# Reshaping a minibinder against a Haloferula tetratricopeptide repeat protein

A glycine interrupts the side chains of a helix in the target, a tetratricopeptide repeat protein from Haloferula. Having no side chain itself, it leaves a shallow dip among leucines, a tyrosine and polar neighbours.

Target sequence: MNEQVAKQVLAVQGYVELGLLSDAEEELNSIDPNLDVAGMLRCDLYSRQSKWPEMRELAERLARQSPQNSQWWISWAYAVRRIESVDAAREILVEARESHPDEPIIVYNLACYASVSENYDEARELLDQAIALDAVCKEMAAKDDDLKPLFQE

Starting minibinder, 91 residues: MDEELLKELLEELAEKLEEELGSKYVVQILAAPSGDPDLYKVKIVVARVGDPGSLGSYVFELNKEKDEEDIEDEEEIEEIIEIVKEVIKEL

In silico complex, binder last:
């Protein structure tokens, strides 16, 4: 089972890289949905399919069941931004940050939300904090439409 | 080459890769349509067991008109194995 699940995970990831989302979903449907890796792959797949209500439902449930896993919070906020609002997504990540203060992606996404809300001083402070946690965030920010206002004036 | 033969050949390649790479790695080989109707796109995916961030891959194209001897050629298999070994060094 463990080895077979690993091969199934690889197949899902390989299909996603090939852009074959229907094949990725078919393979994912054969993986035990209670495994953390299955939840991770399902949220990623929902995101690529723009199935935001499905992603929100799954990620919220997983964040409540396993709040120590920061990725469920990140996925939950990601979906909520698309189906509700930036403010609703921000509230999710503000709560997540209390137990995940060193997760750079939470801080980075909060910077994005601040920028979109035109709170540019806050966005710059949050972005600096995210970069201090993980320098990759600097490269991400250079390409992120949400953060463009920070670099234009 | 028909789709069932392709599957059998790719499964054999995966088994040989797993033998060569050892139990520290898991391998999966996928076939997909290419942009060229005469070609299959073949993707080899490899990861270190127990390390979810260790994903590597190698993509090549396979001519649909080739017979099974071209795929089962020991020299071609060895070349693919060496390329995957280079991918693993980056994991």
């Amino acid at each position: 089972m463990n080895e077979q699940v690993a091969k199934q995970v690889l197949a899902v990831q390989g299909y996603v890289e090939l852009g074959l989302l229907s094949d990725a979903e078919e393979e994912l449907n054969s993986i035990d949905p209670n495994l953390d890796v299955a939840g991770m792959l399902r949220c990623d797949l929902y995101s690529r399919q723009s199935k935001w209500p499905e992603m929100r439902e799954l990620a919220e449930r997983l964040a409540r069941q396993s709040p120590q896993n920061s990725q469920w919070w990140i996925s939950w906020a990601y979906a909520v931004r698309r189906i509700e609002s930036v403010d609703a997504a921000r509230e999710i990540l503000v709560e997540a940050r209390e137990s995940h203060p060193d997760e750079p992606i939470i801080v980075y996404n909060l910077a994005c939300y601040a920028s979109v809300s035109e709170n540019y001083d806050e966005a710059r402070e949050l972005l600096d904090q995210a970069i201090a946690l993980d320098a990759v965030c600097k490269e991400m920010a250079a390409k992120d439409d949400d953060l463009k206002p920070l670099f234009q004036e | 080459m028909d789709e069932e033969l392709l599957k059998e050949l790719l499964e054999e390649l995966a088994e040989k890769l797993e033998e060569e790479l050892g139990s520290k790695y898991v391998v999966q080989i996928l076939a997909a349509p290419s942009g060229d109707p005469d070609l299959y796109k073949v993707k080899i995916v490899v990861a270190r067991v127990g390390d979810p961030g260790s994903l590597g891959s190698y993509v090549f194209e396979l001519n649909k008109e080739k017979d099974e001897e071209d795929i089962e050629d020991e020299e071609e298999i060895e070349e693919i194995i060496e390329i995957v070994k280079e991918v693993i060094k980056e994991l």

The binder meets this helix mainly through two strands, helped by a loop and its own first helix. Each design mutates the running best, initially the starting binder. Every effect described here rests on how a structure-predicting model rates the interface, so structures and outcomes alike are computed, not measured.

## 1. p.Leu30Phe

The mutation p.Leu30Phe is predicted to impair binding and is dropped. On the binder's first strand, Leu30 rests against target Ala11, Gly14 and Tyr15. With phenylalanine, the binder cannot be placed reliably. A rigid ring may fit poorly this close to the helix.

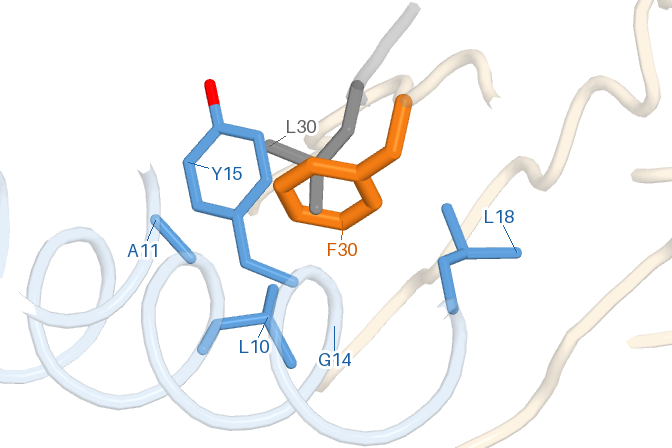
Close-up of p.Leu30Phe, with the old side chain gray, the new one orange and target residues, including Ala11, Gly14 and Tyr15, blue. Only one of the repeated predictions is pictured each time, with dashes for its possible hydrogen bonds; some don't hold up in repeat predictions, and the text doesn't count them.

## 2. p.Glu18Tyr

With p.Glu18Tyr, predicted affinity falls, so the starting binder stays. Glu18, in the binder's first helix, forms a salt bridge with target Lys7, though it also lies near the like-charged Glu3. The tyrosine design has no dependable modelled arrangement, but giving up the charge pair is a plausible cost.

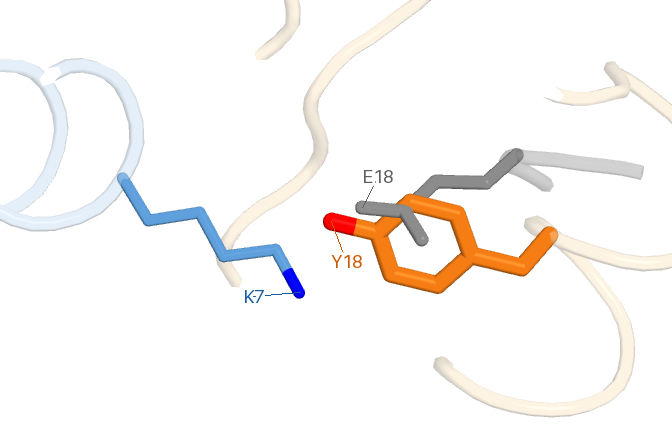
The mutation p.Glu18Tyr beside target Lys7.

## 3. p.Ala32Phe

Introducing p.Ala32Phe brings a predicted loss, and alanine is retained. Binder Ala32, on the first strand, touches target Leu20. How the mutant would dock is uncertain, so a lack of room for the ring is only an inference.

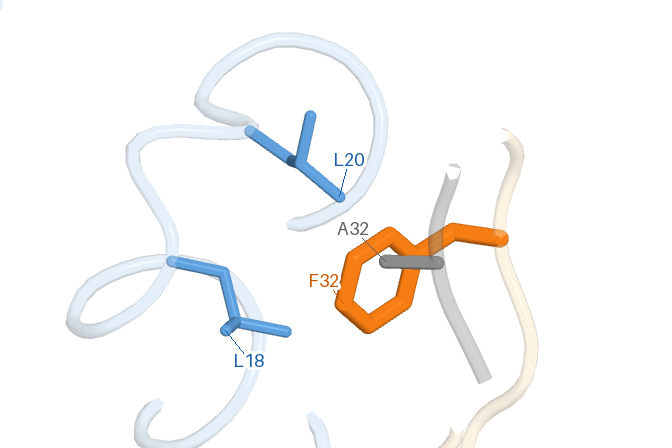
The mutation p.Ala32Phe with target Leu18 and Leu20.

## 4. p.Val45Met

The mutation p.Val45Met gives a large predicted gain and becomes the running best. On the binder's second strand, valine reaches only target Leu10, while methionine also reaches Gly14. Its longer, flexible chain probably fills the dip over the glycine. Meanwhile, binder Ala32 picks up target Leu18, and binder Val26 trades target Leu10 for Glu3.

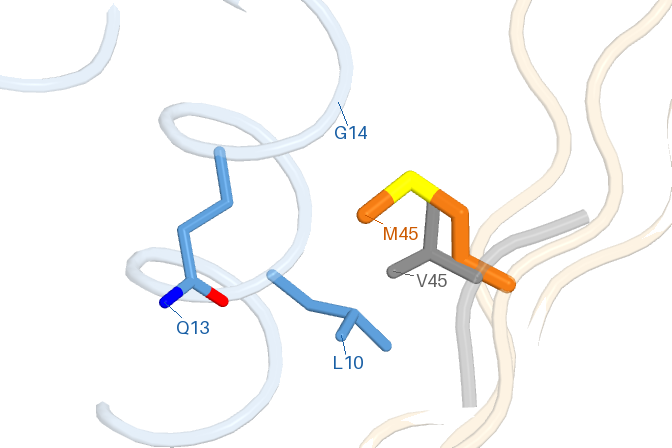
View of p.Val45Met with target Leu10, Gln13 and Gly14.

## 5. p.Gly53Leu

Predicted affinity rises with p.Gly53Leu, which joins Met45 in the running best. The binder's loop glycine has no lasting contact, whereas leucine meets target Val9, Val37 and Met40. Covering this hydrophobic patch likely explains the benefit. Binder Val26 and Ala47 also gain contact with target Leu10, and binder Pro52 with target Ala6.

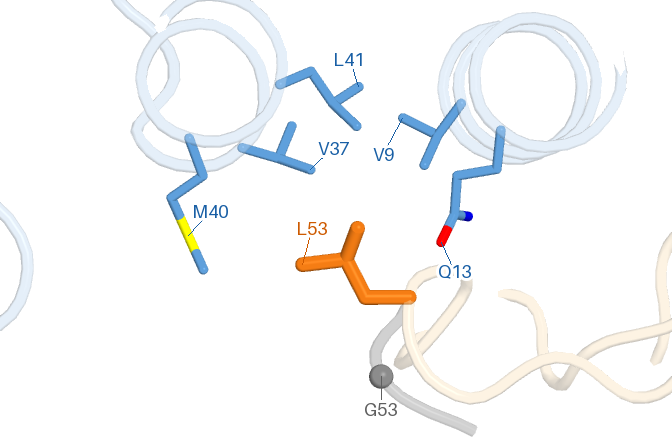
The mutation p.Gly53Leu near target Val9, Val37 and Met40, with the old binder laid onto the new pose.

## 6. p.Leu30Val

Predicted affinity falls sharply with p.Leu30Val, so leucine stays. Both side chains touch target Ala11, Gly14, Tyr15 and Leu18, so the local partners do not explain the result. Farther away, binder Pro52 loses its backbone hydrogen bond to target Gln13, and binder Leu53 leaves target Val9. The shorter side chain may change how the whole binder sits.

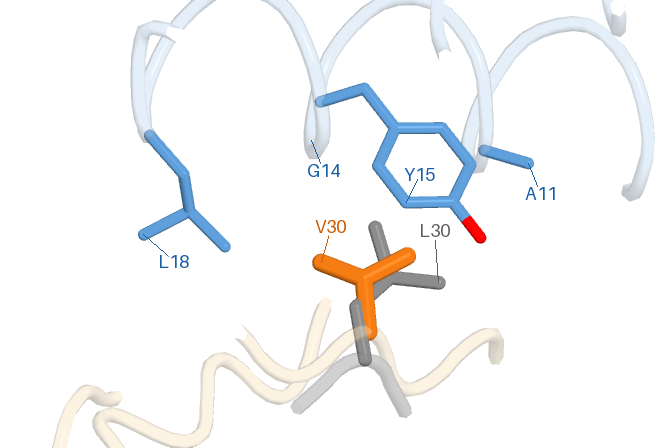
View of p.Leu30Val among target Ala11, Gly14, Tyr15 and Leu18.

## 7. p.Ala47Glu/p.Pro52Thr/p.Leu53Val

Together, p.Ala47Glu/p.Pro52Thr/p.Leu53Val cause a large predicted loss and are discarded. In the running best, second-strand Ala47 touches target Leu10. Binder Pro52 lies against target Met1, Ala6 and Val9, beside the patch covered by binder Leu53. The new design yields no trustworthy complex. A buried charge or poorer loop packing could be responsible, but these effects cannot be separated.

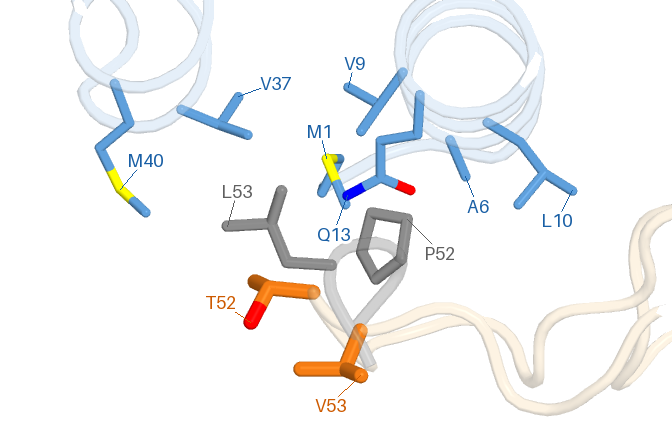
Close-up of p.Pro52Thr/p.Leu53Val with target Met1, Ala6, Val9, Val37 and Met40.

## 8. p.Val26Ile/p.Lys43Phe/p.Leu55Val

The combination p.Val26Ile/p.Lys43Phe/p.Leu55Val is predicted to impair binding and is set aside. On the first strand, Ile26 keeps valine's partners. On the second, Phe43 still covers target Gly14, Glu17 and Leu18, but lacks lysine's salt bridge to Glu17. In the loop, Val55 keeps target Leu10 and loses Gln13. Binder Lys41 and Leu53 also part from target Leu18 and Val9, respectively. The missing salt bridge is a reasonable suspect, though it is not tested alone.

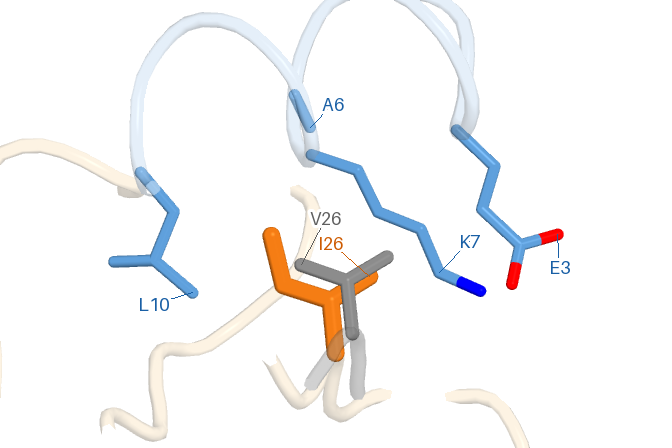
The mutation p.Val26Ile with target Glu3, Ala6, Lys7 and Leu10.

## 9. p.Ala32Trp

A large predicted loss follows p.Ala32Trp, leaving the running best unchanged. Tryptophan touches target Leu18, as alanine does. However, binder Lys41 loses that leucine, and binder Lys43 no longer lies snugly against target Gly14 and Glu17. Taken with the phenylalanine result, this suggests that bulk here disturbs the fit of the strands.

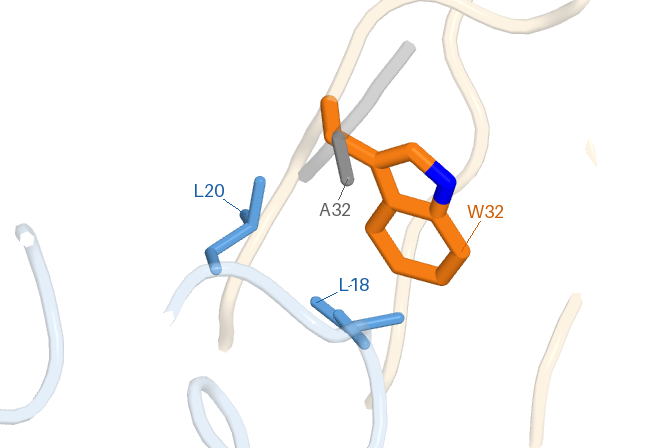
View of p.Ala32Trp beside target Leu18 and Leu20.

## 10. p.Ala47Met

The mutation p.Ala47Met is predicted to impair binding greatly and is not kept. Methionine adds target Ala6 to alanine's Leu10 contact, and binder Val27 gains a backbone hydrogen bond to target Lys7. In exchange, binder Val26, Lys43 and Pro52 lose target Leu10, Gly14 and Met1, respectively. The larger residue seems to win its contact by displacing others.

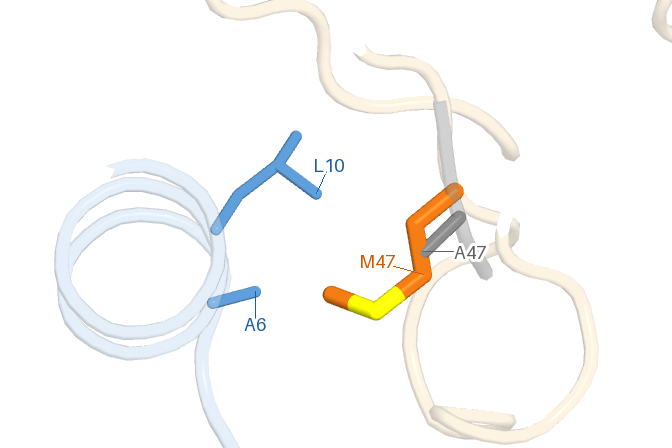
The mutation p.Ala47Met with target Ala6 and Leu10.

## 11. p.Gln28Lys

Predicted affinity holds about level with p.Gln28Lys, and glutamine stays. On the binder's first strand, Gln28 touches target Lys7 and Leu10 and hydrogen-bonds to the Lys7 backbone. Lysine gives up that bond and lies along target Leu10 and Ala11, where its hydrocarbon stem may compensate.

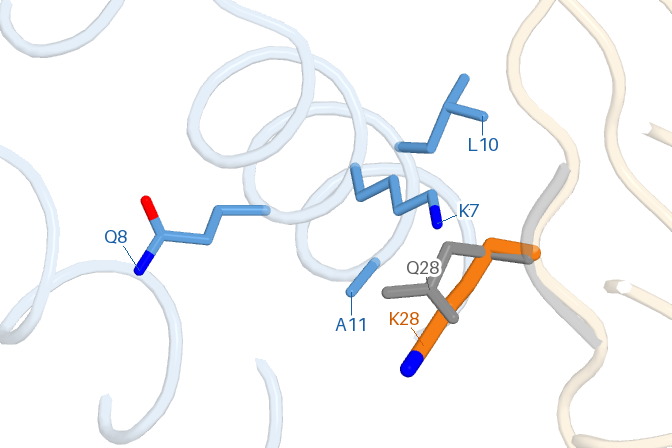
Close-up of p.Gln28Lys with target Lys7, Gln8, Leu10 and Ala11.

## 12. p.Val26Ile/p.Pro52Phe/p.Leu55Pro

The set p.Val26Ile/p.Pro52Phe/p.Leu55Pro makes little predicted difference and is not carried forward. Binder Ile26 retains target Glu3 and Lys7 but loses Ala6 and Leu10. Binder Phe52 loses target Val9 while preserving the backbone hydrogen bond to Gln13, and binder Pro55 keeps leucine's partners. A new backbone hydrogen bond from binder Val27 to target Lys7 may help offset the reduced packing.

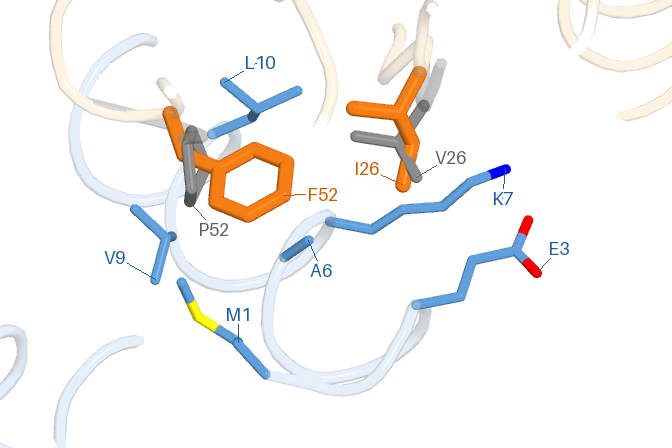
View of p.Pro52Phe/p.Val26Ile with target Met1, Glu3, Ala6 and Lys7.

## 13. p.Leu30Lys/p.Met45Leu/p.Leu55Asn

Combining p.Leu30Lys/p.Met45Leu/p.Leu55Asn is predicted to improve binding, and all three enter the running best. Binder Lys30 gives up target Leu18 but still spans Ala11, Gly14 and Tyr15, adding a hydrogen bond to the tyrosine. Binder Leu45 holds target Leu10 and Gly14 and adds Gln13. Binder Asn55 stays against target Leu10 and now hydrogen-bonds to Gln13.

Some packing by binder Val26 and Lys43 disappears. Pairing polar groups while keeping the glycine covered may outweigh this, although no single mutation can be credited.

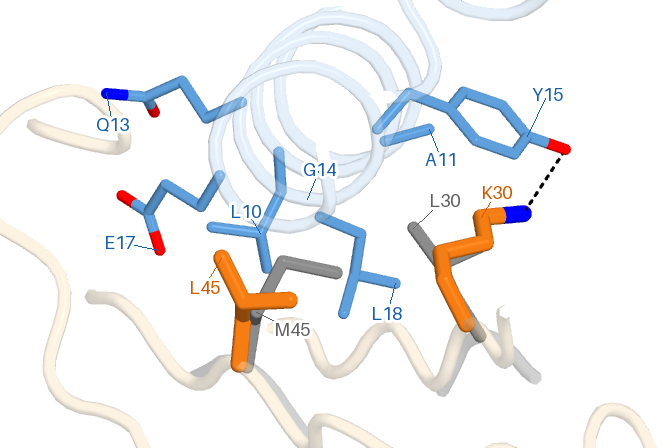
Close-up of p.Leu30Lys/p.Met45Leu with target Leu10, Gln13, Gly14 and Tyr15.

## 14. p.Gly50Glu

With p.Gly50Glu, predicted binding is essentially unchanged, so glycine remains. Neither residue at this binder loop position engages the target consistently, and the added charge probably faces solvent.

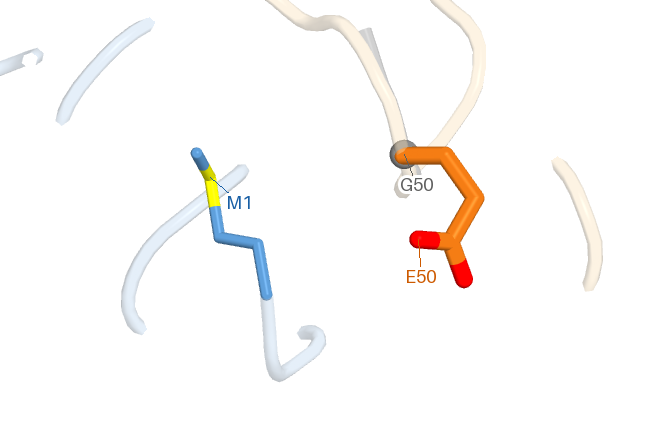
The mutation p.Gly50Glu with target Met1.

## 15. p.Leu45Phe

The mutation p.Leu45Phe produces a predicted loss and is dropped. The ring keeps target Leu10 and Gly14, leaves Gln13 and extends to Glu17 and Leu18. Despite some new contacts elsewhere, binder Lys30, Ala32 and Lys41 lose target Gly14, Leu20 and Leu18, respectively. The dip appears to suit more reach than valine offers, but less bulk than a ring.

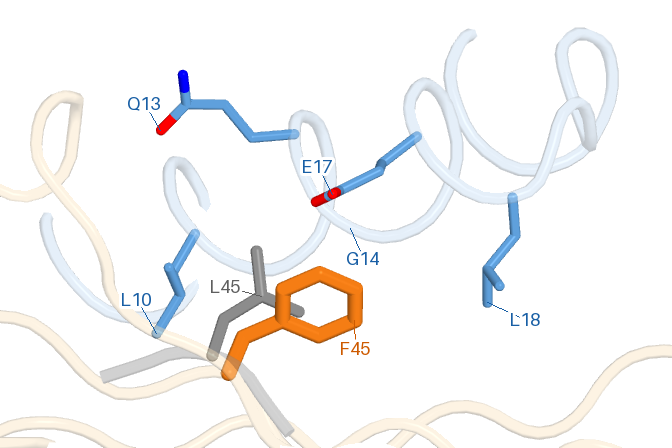
View of p.Leu45Phe with target Leu10, Gln13, Gly14, Glu17 and Leu18.

## 16. p.Leu17Ile

Predicted affinity hardly moves with p.Leu17Ile, which is not adopted. This position in the binder's first helix makes no persistent target contact with either isomer, so the swap presumably leaves the interface alone.

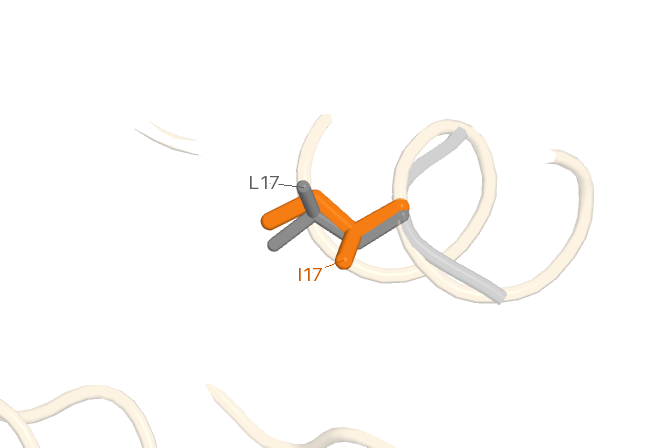
Close-up of p.Leu17Ile, with no target residue near enough to draw.

## 17. p.Lys30Glu

With p.Lys30Glu, predicted affinity falls steeply, and lysine stays. Glutamate still touches target Gly14 and Tyr15, but loses Ala11 and the hydrogen bond to the tyrosine. Binder Gln28 loses its bond to the target Lys7 backbone, and binder Lys43 leaves target Leu18, although binder Leu53 gains target Leu41. A shorter, acidic side chain probably covers this surface poorly and may be repelled by target Glu17.

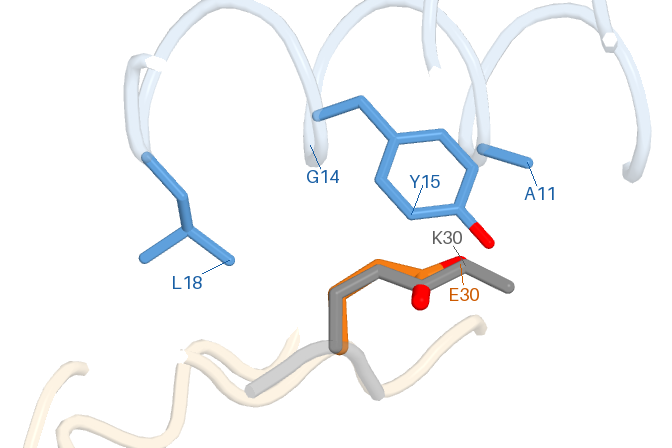
The mutation p.Lys30Glu among target Ala11, Gly14, Tyr15 and Leu18.

## What this target wants from a binder

The overall best is design 13, a large predicted gain over the start, with a confidently modelled interface. Relative to the starting binder, it carries p.Leu30Lys/p.Val45Leu/p.Gly53Leu/p.Leu55Asn.

Final sequence: MDEELLKELLEELAEKLEEELGSKYVVQIKAAPSGDPDLYKVKILVARVGDPLSNGSYVFELNKEKDEEDIEDEEEIEEIIEIVKEVIKEL

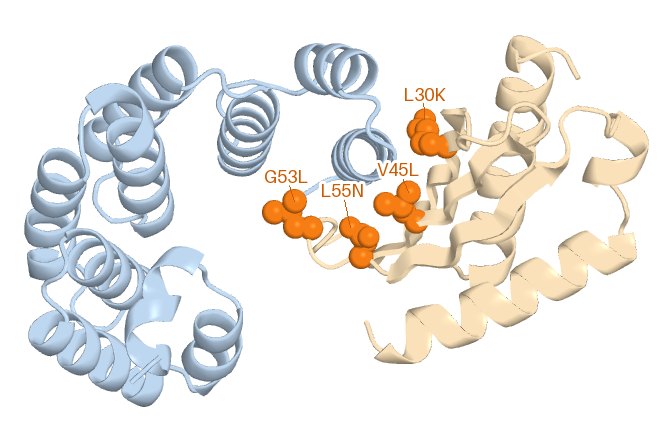
The whole final complex, with the target pale blue, the binder pale orange and side chains that differ from the start as orange spheres.

The predictions favor nonaromatic hydrophobic side chains at two binder positions: methionine or leucine at 45, reaching from target Leu10 to Gly14, and leucine at 53, against target Val9 and Val37. Single mutations support the importance of both positions.

At binder position 30, they favor enough hydrocarbon to lie along target Ala11, Gly14 and Tyr15, as leucine and lysine provide. Hydrogen bonds from binder Lys30 to target Tyr15 and from binder Asn55 to target Gln13 appear useful, but are supported only in combination. The salt bridges from binder Glu18 to target Lys7 and from binder Lys43 to target Glu17 also seem worth keeping, with less direct evidence for the latter.

In the binder, the predictions disfavor aromatic rings at 30, 32 and 45, valine or glutamate at 30, and enlarging Ala47. This surface appears to reward side chains that fill open space while leaving neighbouring contacts in place.